The binder covered a patch on YtcD, a putative bacterial helix-turn-helix transcriptional regulator, where helices meet a short loop and aromatic and aliphatic side chains lie beside charged ones. All structures and binding effects described here were computed, not measured.

Target sequence: MRKQYTAITAATDAENALKLIEGRWKLLILFNLFGGQVKRFSELERHIPGISQKMLIQQLRQLEIDGLVKRIVHHQVPPKVEYCMTDWGQSLCPALDALLKWFELREELASKDISPMNHQS

Starting binder, a 64-residue minibinder: MPPNPFGLYQIRVAASQYRAAKRSGESDERLREIRAQAERVARLYPGREREELRESFRREIARA

The starting design, which had no reliable predicted pose, was the first running best.

## Step 1: positions 3, 44 and 45

In summary, Pro3Phe/Leu44Met/Tyr45Phe moved predicted binding downward. The edits put an aromatic ring in the binder's opening loop, made the end of helix 2 more flexible and removed a hydroxyl just beyond it. Neither design docked reliably, so contacts could not explain the drop.

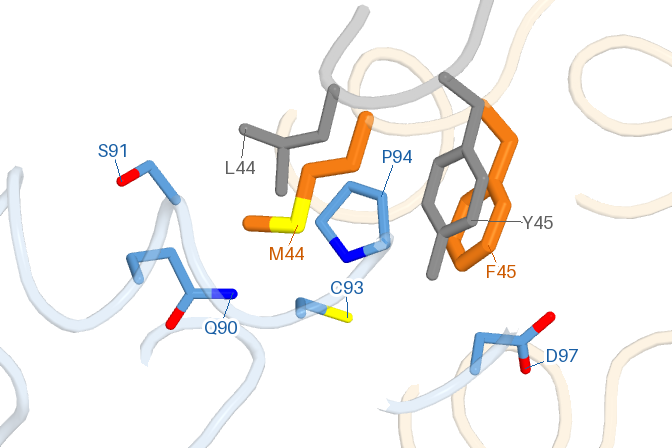
Leu44Met and Tyr45Phe with target Gln90, Ser91, Cys93, Pro94 and Asp97, showing old side chains in gray, new ones in orange and target residues in blue. The close-ups each come from a single predicted structure, whose polar contacts are dashed; some don't hold up in repeat predictions, and the text doesn't count them.

## Step 2: positions 9, 37 and 45

Tyr9Phe/Gln37Tyr/Tyr45Met pushed modelled binding downward. The binder lost tyrosine hydroxyls in helix 1 and the loop after helix 2, while helix 2 gained a bulky ring. The pose remained uncertain, leaving the cause open.

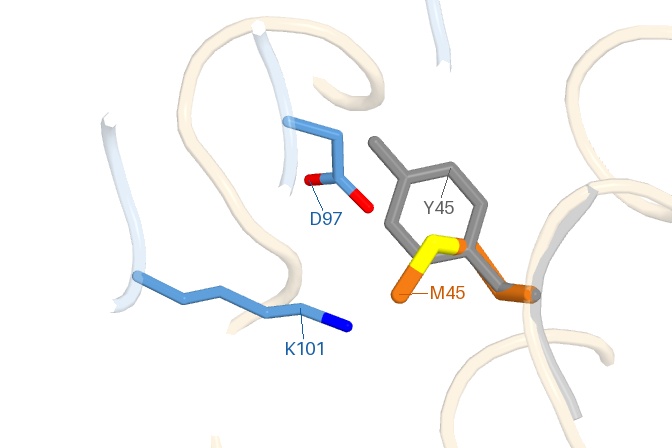
Tyr45Met with target Asp97 and Lys101, the old binder laid onto the new pose.

## Step 3: positions 1, 4 and 9

The affinity predicted for Met1Gln/Asn4Arg/Tyr9Phe trailed that of the running best. The binder's opening loop became more polar and positive, and helix 1 again lost a hydroxyl. No trustworthy interface emerged to show why this fared worse.

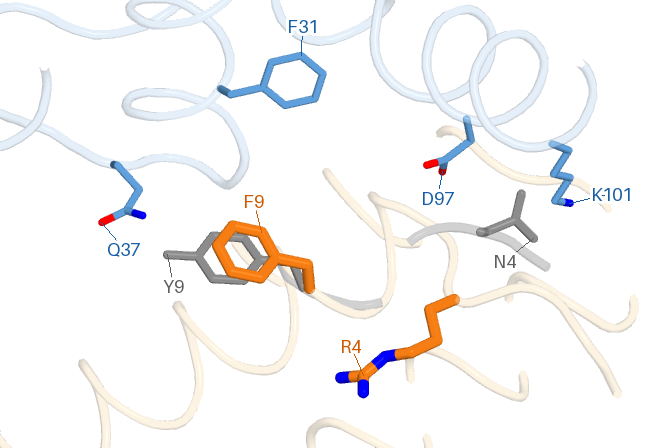
Tyr9Phe and Asn4Arg with target Phe31, Gln37, Asp97 and Lys101.

## Step 4: positions 4, 6 and 10

Given Asn4Arg/Phe6Ala/Gln10Trp, the variant was expected to fall short of the running best. Alongside the loop arginine, aromatic bulk shifted one turn along the binder's helix 1. Its placement on the target was still unresolved, and the starting design was retained.

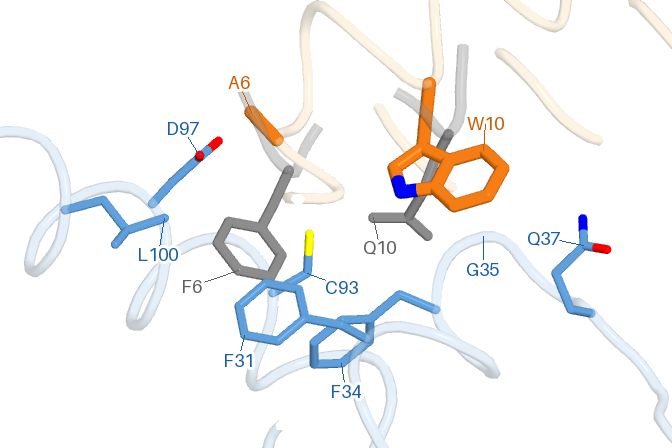
Gln10Trp and Phe6Ala with target Phe31, Phe34, Gly35, Cys93 and Asp97.

## Step 5: position 44

The computed change in binding for Leu44Val was an increase, making this the running best. A credible pose appeared, with the binder's Val44, at the end of helix 2, resting against target Gln90, Ser91 and Pro94. A small hydrophobic side chain plausibly suits a proline ring, but with no earlier pose to compare, the contacts did not explain its advantage over leucine.

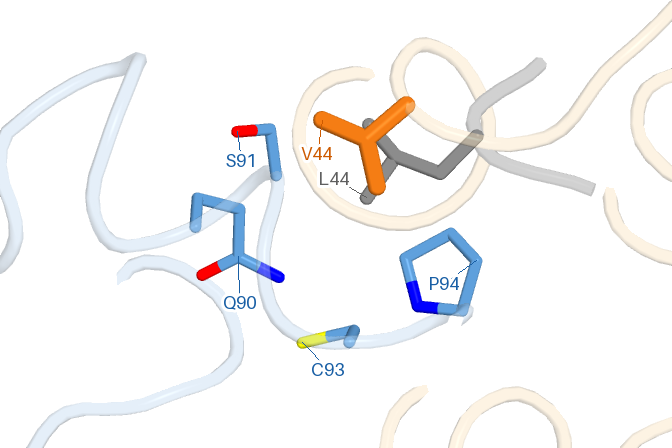
Leu44Val with target Gln90, Ser91, Cys93 and Pro94.

## Step 6: positions 6, 17 and 41

Per the model, Phe6Gln/Gln17Ala/Val41Ala probably lowered affinity sharply. Binder Phe6 had lain against target Phe31, Phe34 and Cys93, with its backbone hydrogen-bonded to Asp97. Binder Gln17 had bonded to the target's Gln37, and binder Val41 had covered target Gly35. The variant had no dependable pose. Losing a ring from a hydrophobic patch was a likely contributor, although the edits were not separated.

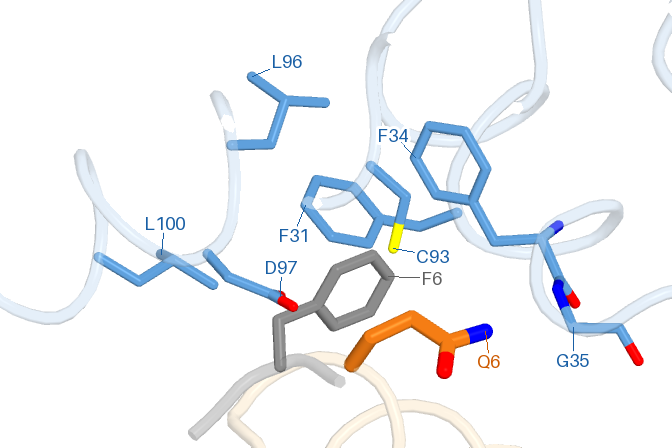
Phe6Gln with target Phe31, Phe34, Cys93, Leu96, Asp97 and Leu100.

## Step 7: position 5

For Pro5Asp, the predicted direction of binding was downward. Binder Pro5, at the start of helix 1, had only grazed target Asp97 and Lys101, yet this edit alone left the pose uncertain. Repulsion between the new carboxylate and the target's Asp97 was a plausible reason.

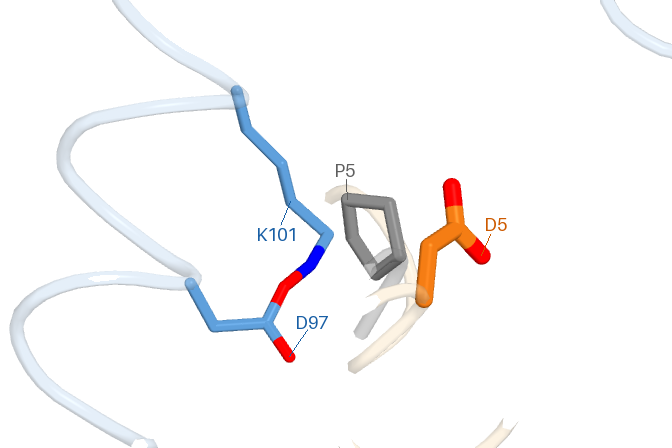
Pro5Asp with target Asp97 and Lys101.

## Step 8: positions 17, 37 and 45

Gln17Ser/Gln37Leu/Tyr45Trp drove computed binding down. Binder Tyr45 had rested on target Cys93, Pro94 and Asp97 and hydrogen-bonded to that aspartate. Binder Gln17 had reached the target's Gln37, while the binder's own Gln37 had touched target Gly36. No clear pose survived, perhaps because serine was too short and tryptophan wrongly shaped to preserve those bonds.

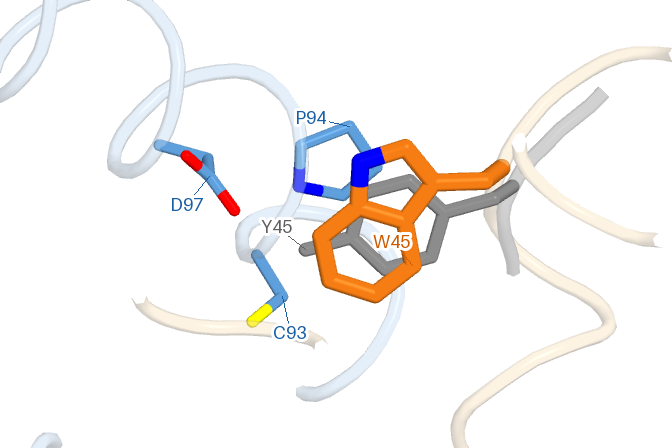
Tyr45Trp with target Cys93, Pro94 and Asp97.

## Step 9: positions 1 and 41

The modelled affinity of Met1Ser/Val41Ile exceeded that of the running best, and both edits were kept. Binder Met1 had only brushed target Lys101 and Glu104, whereas Ser1 formed a hydrogen bond to Glu104. Binder Ile41 covered target Gly35 as valine had. Either the new bond or fuller packing over the glycine could have helped.

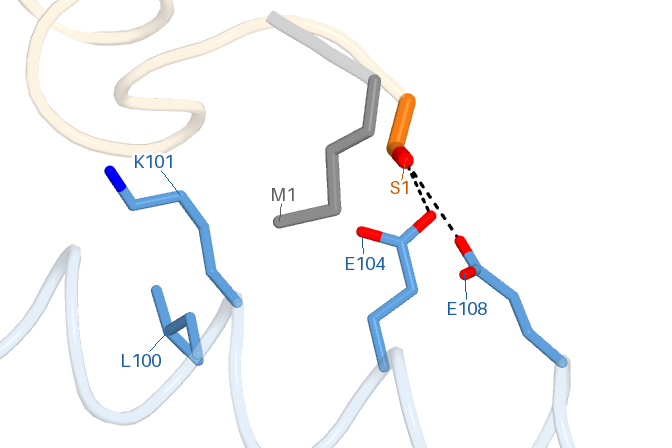
Met1Ser with target Leu100, Lys101, Glu104 and Glu108.

## Step 10: positions 10, 13 and 44

Given Gln10Ser/Val13Ser/Val44Leu, the variant was expected to surpass the running best by a wide margin, and it took over. Binder Ser10 kept the hydrogen bond to target Gln90 but gave up the glutamine's contacts with Phe34 and Gly35. Binder Ser13 met target Gln37, where valine had made no lasting contact. The restored Leu44 occupied the same patch as valine, so leucine was compatible with this site after all.

Elsewhere, binder Asn4 gained a hydrogen bond to target Lys101, binder Pro5 reached target Leu100, and binder Phe6 reached target Leu96. The smaller serines may have let helix 1 settle closer, though no edit was tested alone.

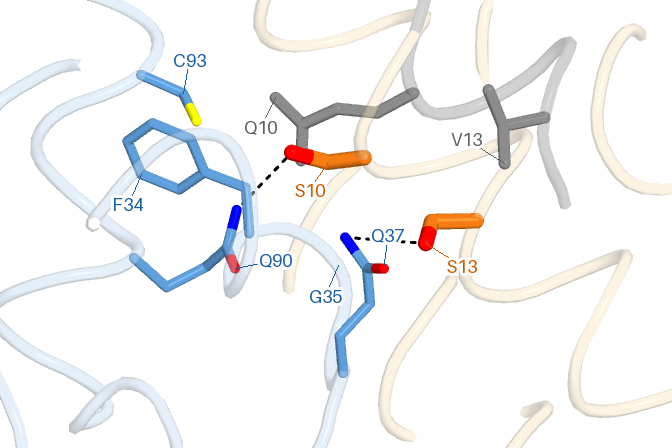
Gln10Ser and Val13Ser with target Phe34, Gly35, Gln37, Gln90 and Cys93.

## Step 11: positions 4, 6 and 44

The predicted change for Asn4Ile/Phe6Ser/Leu44Ile was a large decrease. Isoleucine could not reproduce binder Asn4's bond to target Lys101, and serine could hardly fill the space binder Phe6 had held among target Phe31, Phe34, Leu96 and Leu100. The side chain over target Pro94 also changed shape. With the pose no longer reliable, the loss could not be apportioned.

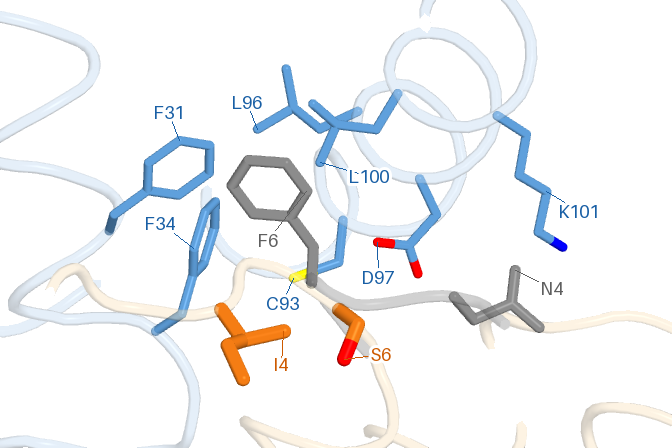
Phe6Ser and Asn4Ile with target Phe31, Phe34, Leu96, Asp97, Leu100 and Lys101.

## Step 12: positions 5, 6 and 9

Per the model, Pro5Val/Phe6Tyr/Tyr9His probably boosted affinity, and all three edits were carried forward. Binder Val5 stayed on target Leu100 and added a backbone hydrogen bond to Asp97, which proline, lacking an amide hydrogen, cannot donate. Binder Tyr6 preserved the phenylalanine's contacts. Binder His9 kept its packing and hydrogen bond at target Phe31 but let go of Phe34 and Gln37. The added backbone bond was a plausible, unisolated source of the gain.

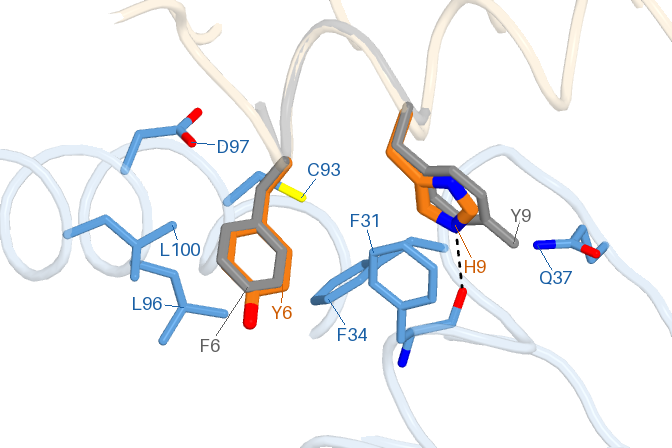
Phe6Tyr and Tyr9His with target Phe31, Phe34, Gln37, Cys93, Leu96, Asp97 and Leu100.

## Step 13: positions 3, 6 and 10

With Pro3Glu/Tyr6Leu/Ser10His, modelled binding went steeply downward. Binder Glu3, like the proline, hardly reached target Lys101, and binder Leu6 lost target Leu100. Binder His10 exchanged the bond to target Gln90 for one to the Gly35 backbone, and pressed against Phe34, Gly35 and Cys93. Binder Val5 and His9 also lost their hold on target Leu100 and Phe31, respectively, suggesting that helix 1 had shifted.

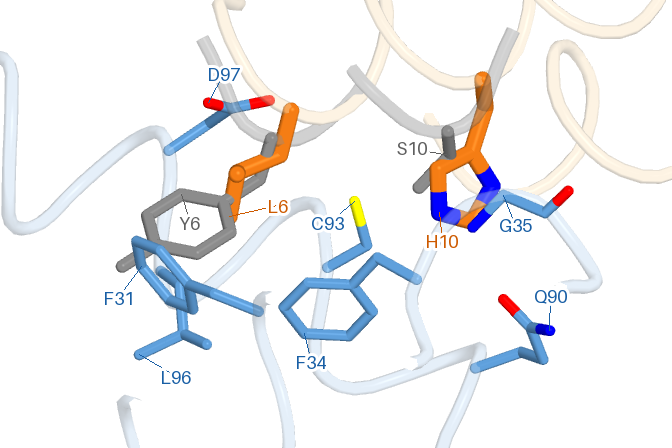
Tyr6Leu and Ser10His with target Phe31, Phe34, Gly35, Gln90, Cys93 and Asp97.

## Step 14: positions 4, 5 and 9

Asn4Ser/Val5Phe/His9Phe pushed predicted binding downward. Binder Ser4 stayed against target Asp97 but lost the bond to Lys101. Binder Phe5 added contact with target Phe31, while binder Phe9 gained target Phe34 and forfeited the bond to the Phe31 backbone. Binder Tyr6 lost touch with target Phe31, possibly crowded out. The extra hydrophobic contact apparently did not repay these losses.

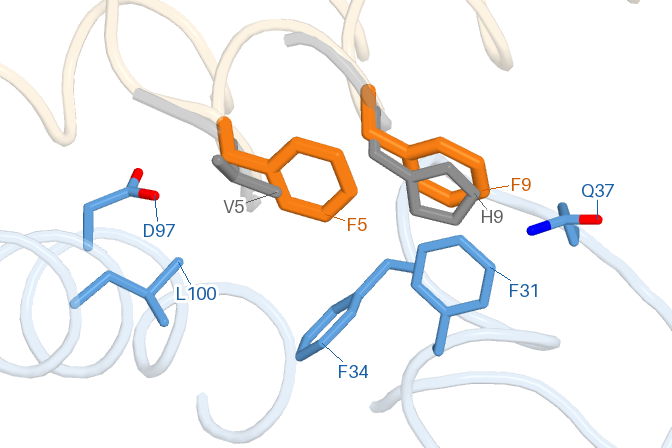
Val5Phe and His9Phe with target Phe31, Phe34, Gln37, Asp97 and Leu100.

## Step 15: positions 2, 37 and 45

The affinity computed for Pro2His/Gln37Ser/Tyr45Ile trailed far behind that of the running best. Binder His2 lost the proline's packing on target Lys101, and binder Ser37 lost a faint contact with target Gly35 and Gly36. Binder Ile45 retained only target Pro94, giving up the tyrosine's hydrogen bonds to Asp97 and the Cys93 backbone. That was probably the main cost, and new contact between binder Ser10 and target Phe34 did not offset it.

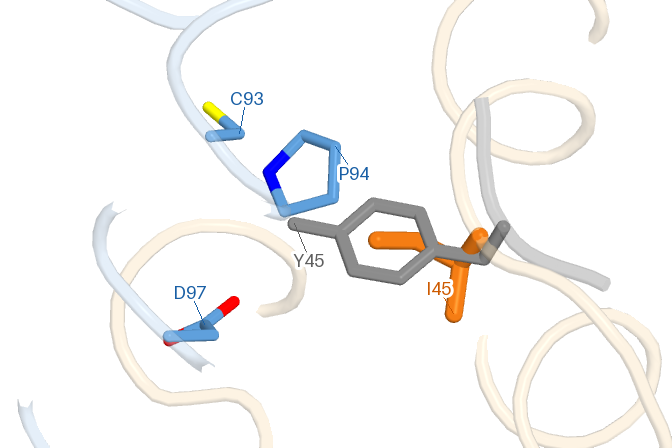
Tyr45Ile with target Cys93, Pro94 and Asp97.

## Step 16: positions 10, 41 and 44

Given Ser10Ala/Ile41Leu/Leu44Asp, the variant was expected to bind less well than the running best. Binder Ala10 touched target Phe34 but had no hydroxyl for Gln90. Binder Leu41 only skimmed target Gly35 and Gln90, where isoleucine had packed. Binder Asp44 lost target Gln90 and placed a charge against Ser91 and Pro94. Every edit loosened contact with target Gln90, which may explain the decline.

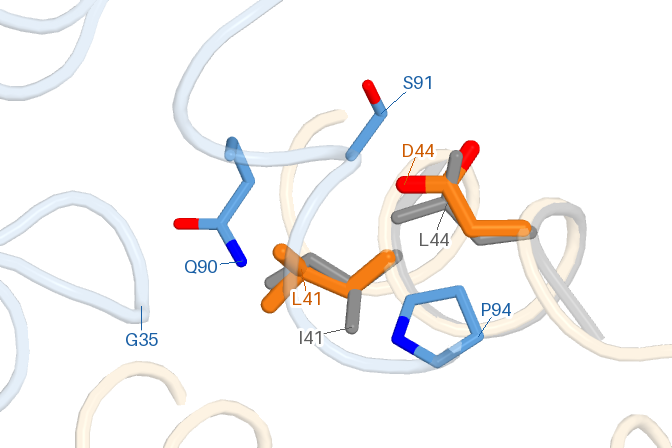
Leu44Asp and Ile41Leu with target Gly35, Gln90, Ser91 and Pro94.

## Step 17: positions 6, 9 and 10

The modelled change for Tyr6Leu/His9Phe/Ser10Phe was a large decrease. Binder Phe10 lost the bond to target Gln90 and took over Phe34 and Cys93, which binder Leu6 no longer reached. Binder Phe9 made no lasting contact. Binder Val5 left target Leu100, and binder Ser13 left target Gly35 and Gln37. As in step 13, bulk at position 10 combined with a smaller residue at 6 seemed to unseat helix 1.

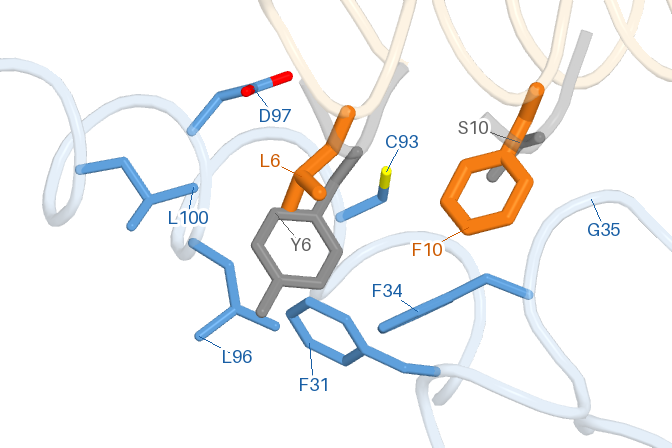
Tyr6Leu and Ser10Phe with target Phe31, Phe34, Gly35, Cys93, Leu96 and Leu100.

## The resulting design

The best design overall came from step 12 and carried Met1Ser/Pro5Val/Phe6Tyr/Tyr9His/Gln10Ser/Val13Ser/Val41Ile, with position 44 back at leucine. It had a confidently modelled interface and was predicted to bind far better than the start.

Final binder: SPPNVYGLHSIRSAASQYRAAKRSGESDERLREIRAQAERIARLYPGREREELRESFRREIARA

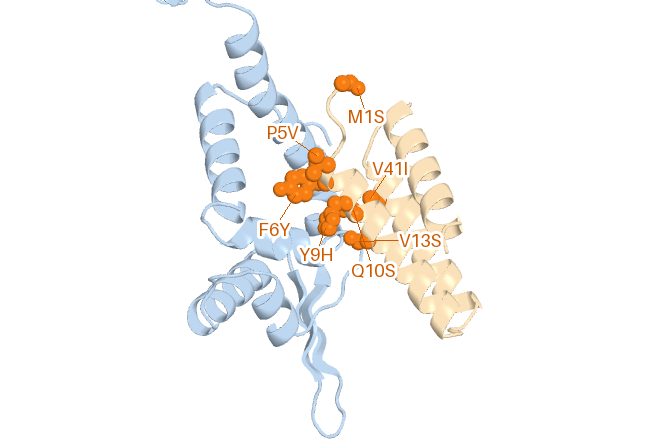
The whole final complex, with the target in pale blue, the binder in pale orange and side chains that differ from the start as orange spheres.

## What the target wants

The predictions favored an aromatic residue, tyrosine or phenylalanine, at binder position 6, among target Phe31, Phe34, Cys93, Leu96 and Leu100. Target Asp97 was the polar anchor, hydrogen-bonding to the backbone of binder residues 5 to 7 and to binder Tyr45, which also bonded to the target's Cys93 backbone.

Further along helix 1, the favored design had a hydrogen-bonding ring at 9 for target Phe31, small serines at 10 and 13 for target Gln90 and Gln37, and Gln17 for the target's Gly35 backbone. On helix 2, it had Ile41 over target Gly35 and Gln90, and leucine at 44 over target Pro94, where valine also served. Binder Pro2, Asn4 and Glu49 engaged target Lys101 through packing, a hydrogen bond and a salt bridge, respectively.

The predictions disfavored aspartate at binder positions 5 and 44, non-aromatic residues at 6, phenylalanine at 9, rings at 10, and replacing Asn4 or Tyr45. Only the aspartate at 5 was tested alone, so the other cautions rest on combined edits.